The target is a polyketide cyclase/dehydrase from Wickerhamomyces, possibly a single domain of the protein, and the starting design is a 63-residue minibinder.

Target: MGRLFVNTEVEINAPPSKVREILLDFKTYNDWNTLIRDPKIEKSSSNSQDPFKLIKGDVLKFFFIPLNGTGYPVVETNTEQEFSWLGVGGHRLIFSGLHFFKFKSIDDGKKTILVHGEDFTGLLVGPFKWFKGGEKEVEKGYTQLSNVIKQRAETSNL

Starting design: MSKEEKKRKKFFESITPNARIAVREFRKEGMGEDEIKKNVLFMFNKPFPKEAEAKTDELLRER

Co-folded model of the target and the binder:
Amino acid sequence: MGRLFVNTEVEINAPPSKVREILLDFKTYNDWNTLIRDPKIEKSSSNSQDPFKLIKGDVLKFFFIPLNGTGYPVVETNTEQEFSWLGVGGHRLIFSGLHFFKFKSIDDGKKTILVHGEDFTGLLVGPFKWFKGGEKEVEKGYTQLSNVIKQRAETSNL
Amino acid sequence: MSKEEKKRKKFFESITPNARIAVREFRKEGMGEDEIKKNVLFMFNKPFPKEAEAKTDELLRER
Repeated sequence: MGRLFVNTEVEINAPPSKVREILLDFKTYNDWNTLIRDPKIEKSSSNSQDPFKLIKGDVLKFFFIPLNGTGYPVVETNTEQEFSWLGVGGHRLIFSGLHFFKFKSIDDGKKTILVHGEDFTGLLVGPFKWFKGGEKEVEKGYTQLSNVIKQRAETSNL
Repeated sequence: MSKEEKKRKKFFESITPNARIAVREFRKEGMGEDEIKKNVLFMFNKPFPKEAEAKTDELLRER
């Protein structure tokens, strides 16, 4: 069973609530999100289309740009401190990833450390590490998205 | 061996041991043979689709 842990950080000159608002603003993803297109709430326990109301077990529908494919990740955490989901490729034994965004408060809540990463597990993860700069390419893509979020948060925080 | 042949060989050699494990684990869990084939093909999903099907069928014939 293979495992790969990706973890990136960026400092953002905006409060954690602003950073979280951007990540939950599904209606604008197609304007800025470099990893995900056409986000939709596929199944919600509250029967709501409001991403702020997402809870563990709710099902999303995302088009993942790097994979050129649609996935149905399941929300794991949606709090003031973290937004995360579990994605599965094929079967959970084959490929799964817990994708997370953590909003760490610094400077008395005026700034954020955005922790953006993924904990990949499964039988395909071992081979994945050895092909086409898999780990480096994932880190590059996650850092790219975090920098876009930083720019949007800092611009709208003025 | 050509560059293309080396790439093909490395691709299958890197995945096949774990695909064999997947077949065994899916059978233990009672998954039907057609569903097992679909999941294992997912593991070989690129870039050699004809060889992926042949390799998957070979693994499914193993005990």

Every structure and outcome here comes from computer prediction, with no binding measured.

The binder meets a largely hydrophobic surface with two helices. On its first helix, F11, S14 and I15 cover the target's L124, P127 and F131, while N18 and I21 meet L123. Further along, E25 and F26 reach the target loop bearing H91, L93 and I94. The second helix adds N39, F42 and M43 around the target's I94.

Each candidate is compared with its parent, the best design so far. Swaps always name binder residues.

## Candidate 1: I21E, N39D, M43H

Would you expect I21E, N39D and M43H to help the binder engage the target?

Prediction: No, they should hinder it severely. In the parent, these positions cover the target's I94, L123 and L124, and the variant has no reliable placement. Charged and polar groups probably suit this greasy patch poorly, though no single swap can be blamed.

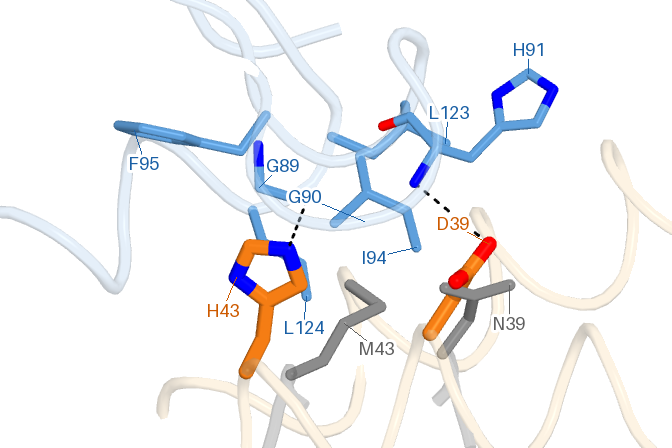
M43H and N39D near target I94, L123 and L124, with old side chains gray, new ones orange and target residues blue. In every panel, a dashed line is a polar contact in that particular model; the description keeps to bonds found in a majority of the models.

## Candidate 2: N18S

If N18S were the only change, would binding stay the same?

Prediction: No, it would increase. Serine keeps asparagine's contact with target L123, including the backbone hydrogen bond, although binder M43 loses touch with that leucine. The shorter side chain may make the same bond more comfortably. N18S joins the parent.

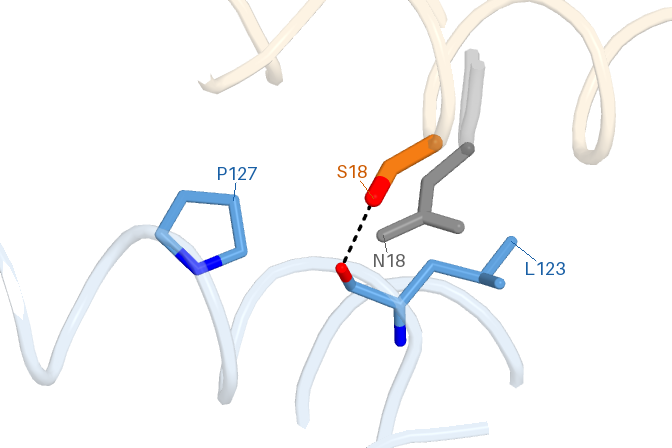
N18S beside target L123 and P127.

## Candidate 3: K10H, F11H, E29A

Is binding lost with K10H, F11H and E29A?

Prediction: Yes, it declines. H10 gains contact with target W130 and F131, but H11 gives up phenylalanine's hold on F131, and binder I15 leaves P127. A29 drops a faint contact with target H91. The more polar ring at 11 is a plausible cause, though not an isolated one.

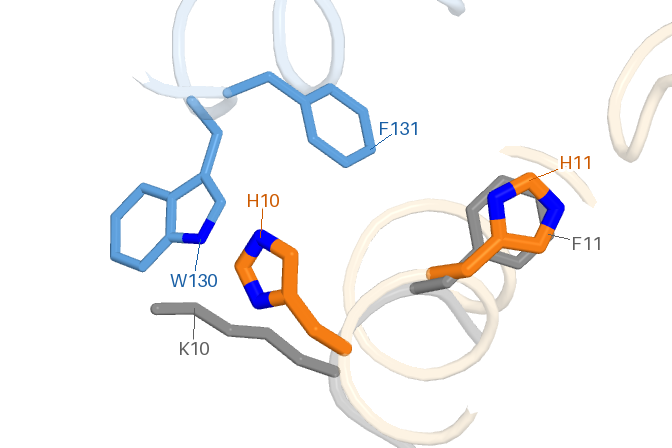
K10H and F11H with target W130 and F131.

## Candidate 4: K7T

Does binding survive K7T intact?

Prediction: Yes, essentially unchanged. Neither lysine nor threonine makes lasting contact with the target from this spot on the first helix, so the swap is not kept.

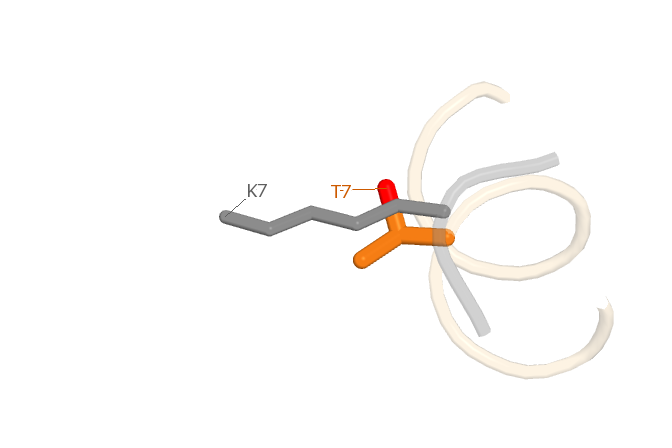
K7T, with no target residue near enough to draw.

## Candidate 5: I15F

Should I15F help the binder engage?

Prediction: No, it should be a major setback. The parent's isoleucine rests against target P127, whereas the phenylalanine version finds no dependable pose. The ring is probably too bulky for the space.

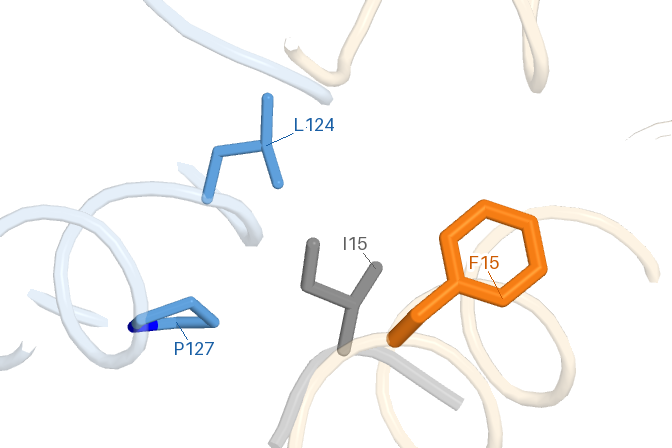
I15F overlaid on the parent's pose, near target L124 and P127.

## Candidate 6: F11L, S18E, F26A

With F11L, S18E and F26A, would binding remain the same?

Prediction: No, it would fall sharply, leaving the pose uncertain. The swaps remove the rings that meet target F131 and the H91, L93 and I94 patch, and put a charge where serine bonds to L123. Any of these could be costly.

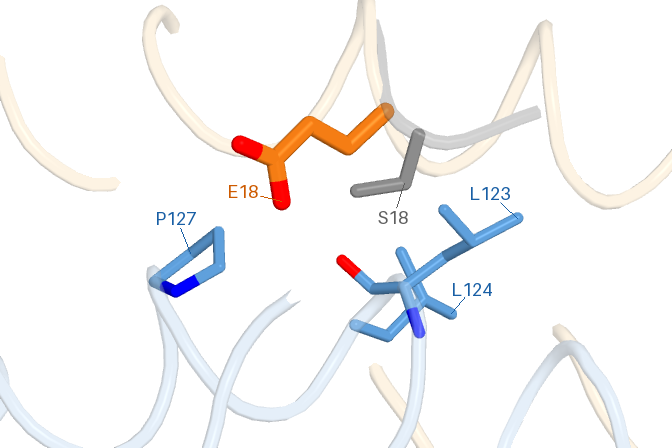
S18E near target L123, L124 and P127.

## Candidate 7: K46L

Does K46L cost any binding?

Prediction: Yes, binding declines. The lysine, on the second helix, brushes target L67 and N68. Leucine makes no stable contact, and a new one between binder F42 and target L124 does not compensate. This edge may prefer a long side chain with a polar tip.

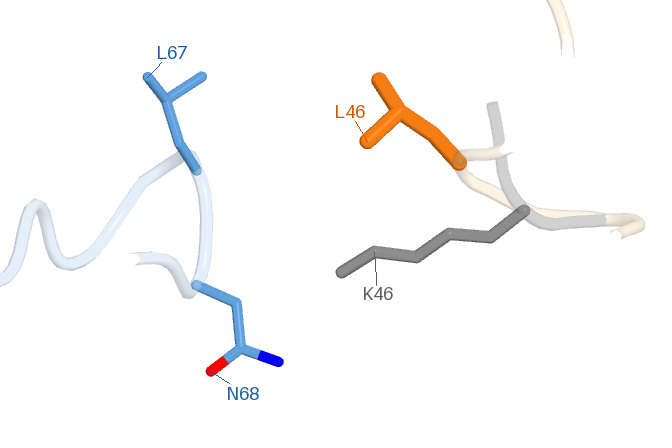
K46L beside target L67 and N68.

## Candidate 8: S14A, N39L, P47H

Does binding come through S14A, N39L and P47H intact?

Prediction: Yes, and it improves greatly. Where N39 met only target I94, leucine also covers G90 and H91. A14 keeps serine's contact with F131, binder F11 gains P127, and position 47 still has no regular partner.

Leucine's broader nonpolar coverage is an appealing explanation, but alanine also favors helices, and removing a proline may relax the backbone. The credit cannot be divided, and all three swaps carry forward.

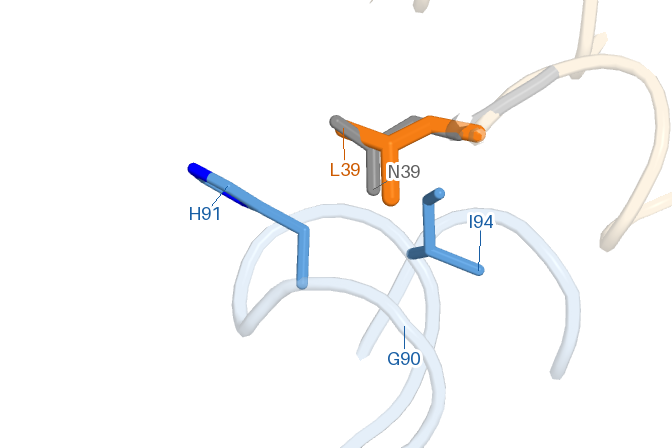
N39L with target G90, H91 and I94.

## Candidate 9: K7T

Would you expect K7T to help the current parent?

Prediction: Yes, it should help. Threonine reaches target F131, which lysine did not. Binder F11 adds F128, A14 adds P127, and K46 forms a hydrogen bond to the backbone of L67. This swap was neutral earlier, so its value appears to depend on the intervening changes. K7T is kept.

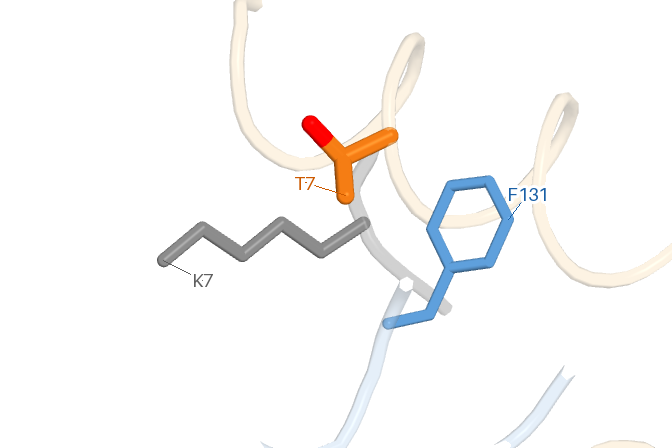
K7T beside target F131.

## Candidate 10: E25L, L39F, F42V

Would binding be unchanged by E25L, L39F and F42V?

Prediction: No, it would drop steeply, with no trustworthy pose. In the parent, E25 lies against target L93, while L39 and F42 share the G89 to I94 loop. All the replacements are hydrophobic, so shape or the lost charge may be what matters.

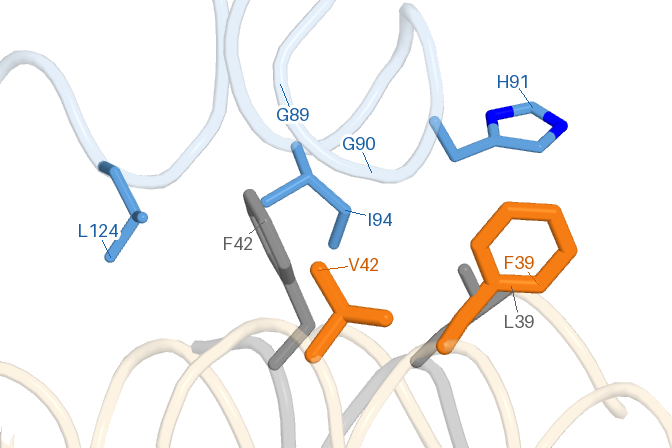
L39F and F42V near target G89, G90, H91 and I94.

## Candidate 11: F11Y, S18Y, F42L

Is binding lost with F11Y, S18Y and F42L?

Prediction: Yes, it declines heavily. F11 spanned target P127, F128, F131 and K132, but tyrosine keeps only F131. Y18 adds P127 while losing the bond to L123, and L42 merely grazes G90, where phenylalanine covered G89, G90 and I94. Binder K10 and A14 also lose their contacts, though M43 regains L123. Together, the swaps seem to loosen both helices.

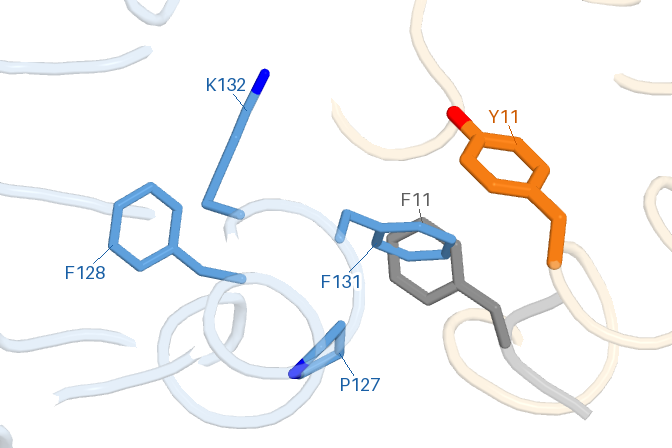
F11Y with target P127, F128, F131 and K132.

## Candidate 12: F11D, A14F, I15V

Does binding survive F11D, A14F and I15V?

Prediction: No, it weakens drastically, and the binder cannot be placed with confidence. These positions cover the target helix from L124 to K132. A charge replacing the ring at 11, crowding at 14 and a gap at 15 could each contribute.

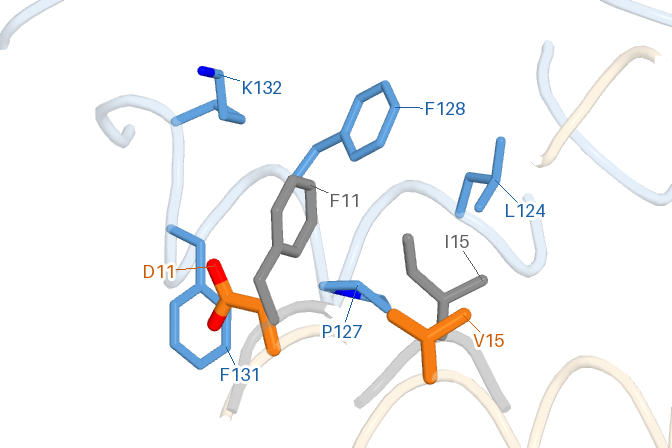
F11D and I15V overlaid on the parent's pose, near target L124, P127, F128 and F131.

## Candidate 13: I15V

Would I15V alone help the binder engage?

Prediction: No, it should hinder engagement. One carbon smaller than isoleucine, valine only skims target L124 and P127. Binder F11 also loses P127 and F128, and K10 loses F131, suggesting that I15 helps seat its neighbors.

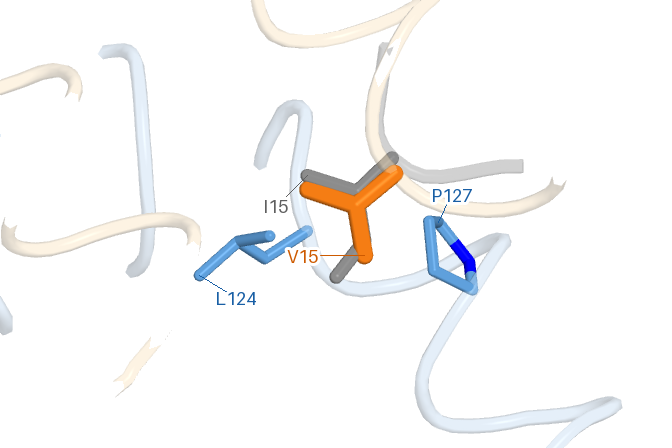
I15V beside target L124 and P127.

## Candidate 14: A22D

If A22D were the only difference, would binding hold steady?

Prediction: No, it would decrease sharply, and no convincing pose emerges. The alanine, on the first helix, makes only slight contact with target L123. Aspartate likely forces a larger, charged group into a tight, nonpolar space.

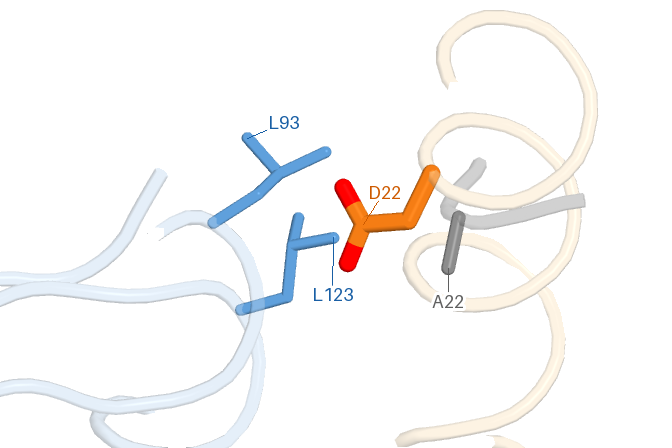
A22D overlaid on the parent's pose, near target L93 and L123.

## Candidate 15: K10R, M31H, M43Q

Does binding suffer with K10R, M31H and M43Q?

Prediction: Yes, badly, and the placement becomes unreliable. In the parent, K10 leans on target F131, loop residue M31 brushes H91, and M43 sits against I94 and L124. As in candidate 1, a polar replacement at 43 is suspect, but neither candidate tests it alone.

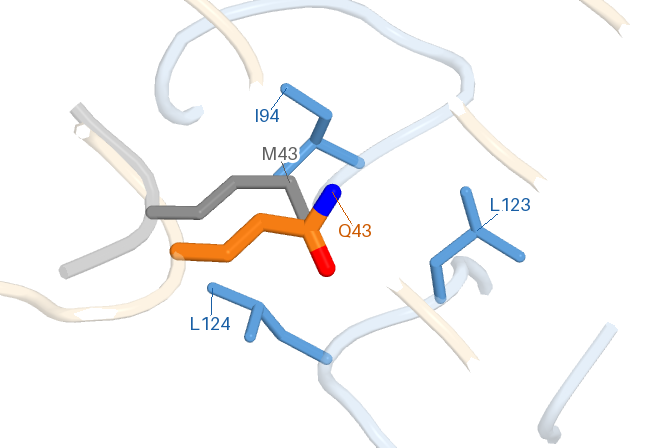
M43Q near target I94, L123 and L124.

## Candidate 16: F11W, A22V, E25W

Does binding withstand F11W, A22V and E25W?

Prediction: No, it weakens greatly, with no well-defined pose. Each swap adds bulk: at 11 against the target's P127 to K132 stretch, at 22 beside L123, and at 25 against L93. Overcrowding is a reasonable guess.

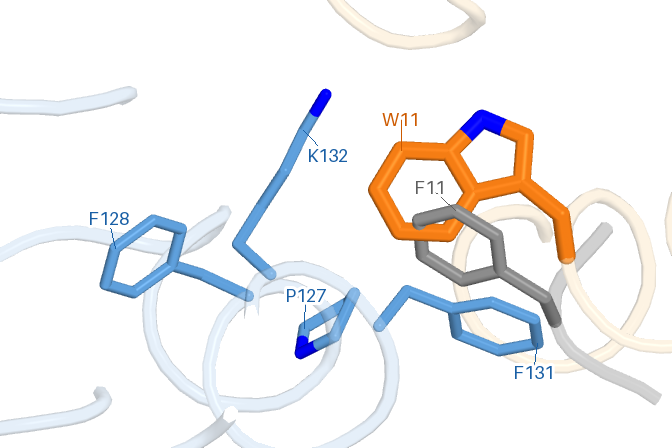
F11W with target P127, F128, F131 and K132.

## Candidate 17: I15L

Would you expect I15L to improve engagement?

Prediction: No, it should reduce it. Leucine keeps target P127 but loses L124, and binder H47 slips away from the K132 it contacts in the parent. Leucine matches isoleucine in size, so branching appears to matter here as well as volume.

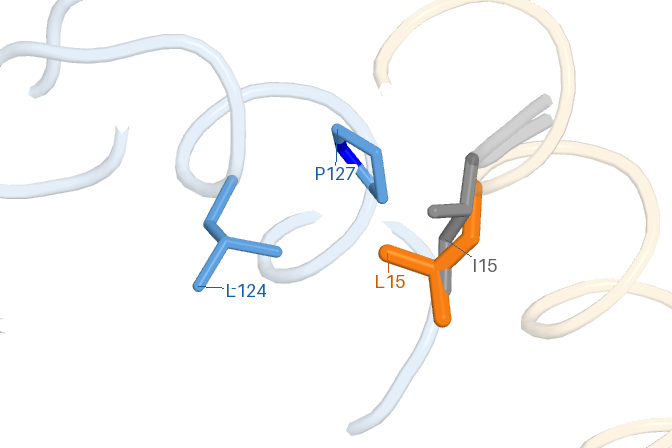
I15L beside target L124 and P127.

## Candidate 18: S18L

Would binding stay level with S18L?

Prediction: No, it would decrease. Leucine touches target P127 as well as L123, but its side chain cannot make serine's hydrogen bond, and binder I21 loses L123. The extra nonpolar contact apparently falls short of repaying those losses.

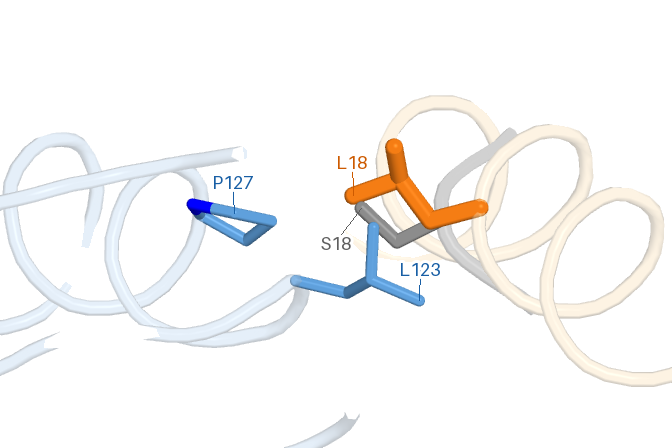
S18L beside target L123 and P127.

## Candidate 19: S18M, F42Y, H47W

Is binding lost with S18M, F42Y and H47W?

Prediction: No, it is roughly preserved. M18 trades the hydrogen bond for contact with target P127 while staying against L123. Y42 keeps G89, G90 and I94, W47 keeps F128 and K132, and binder T7 loses F131. Flexible methionine may fit better than leucine, or the other swaps may offset a loss. The parent stays.

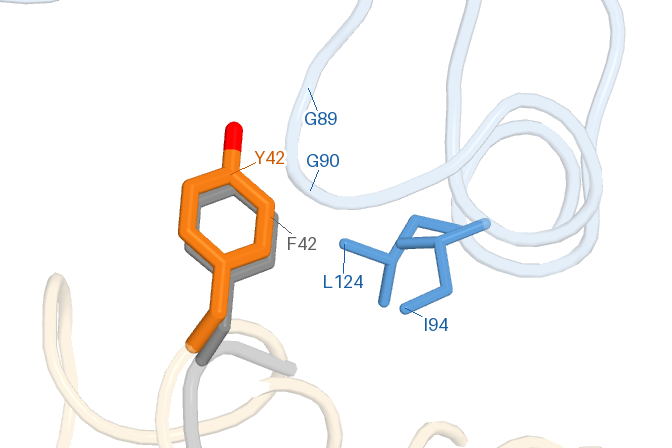
F42Y with target G89, G90, I94 and L124.

## What this target wants

The best design is candidate 9, which carries K7T, S14A, N18S, N39L and P47H. It is predicted to bind far better than the start, with a confidently modelled interface.

Final design: MSKEEKTRKKFFEAITPSARIAVREFRKEGMGEDEIKKLVLFMFNKHFPKEAEAKTDELLRER

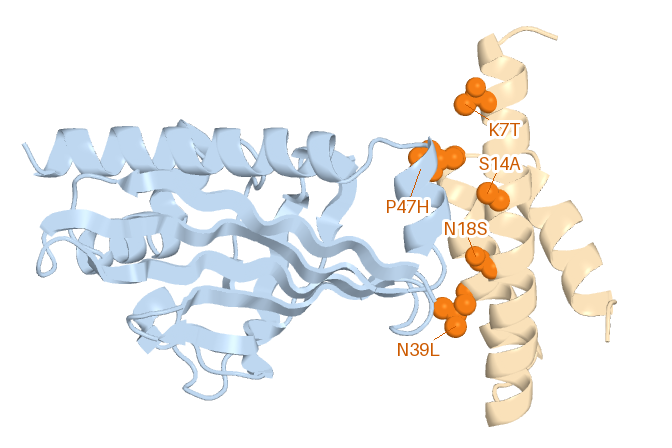
The final complex, with the target pale blue, the binder pale orange and side chains that differ from the start as orange spheres.

Against the target's L124 to K132 helix, the predictions favor phenylalanine at binder position 11, flanked by small T7 and A14, and isoleucine at 15. Valine, leucine and phenylalanine each do worse at 15. The case for F11 is less direct, since its replacements all came with other swaps.

Near target L123, they favor a small hydrogen-bonding serine at 18, although that bond is dispensable in one combination. Alanine suits 22, and the best design keeps nonpolar I21 alongside.

Around the target's G89 to I94 loop, the favored arrangement is F26, L39, an aromatic ring at 42 and M43, though this evidence also comes from grouped swaps. At the rim, lysine is preferred to leucine at 46, where it can bond to the backbone of target L67, and a ring at 47 meets F128 and K132.

The predictions argue against putting charge into the hydrophobic center, crowding its snug positions or trimming its aromatic rings. Greasier side chains are not automatically favored, and the best-modelled design pairs closely fitting nonpolar residues with hydrogen bonds to the target's backbone.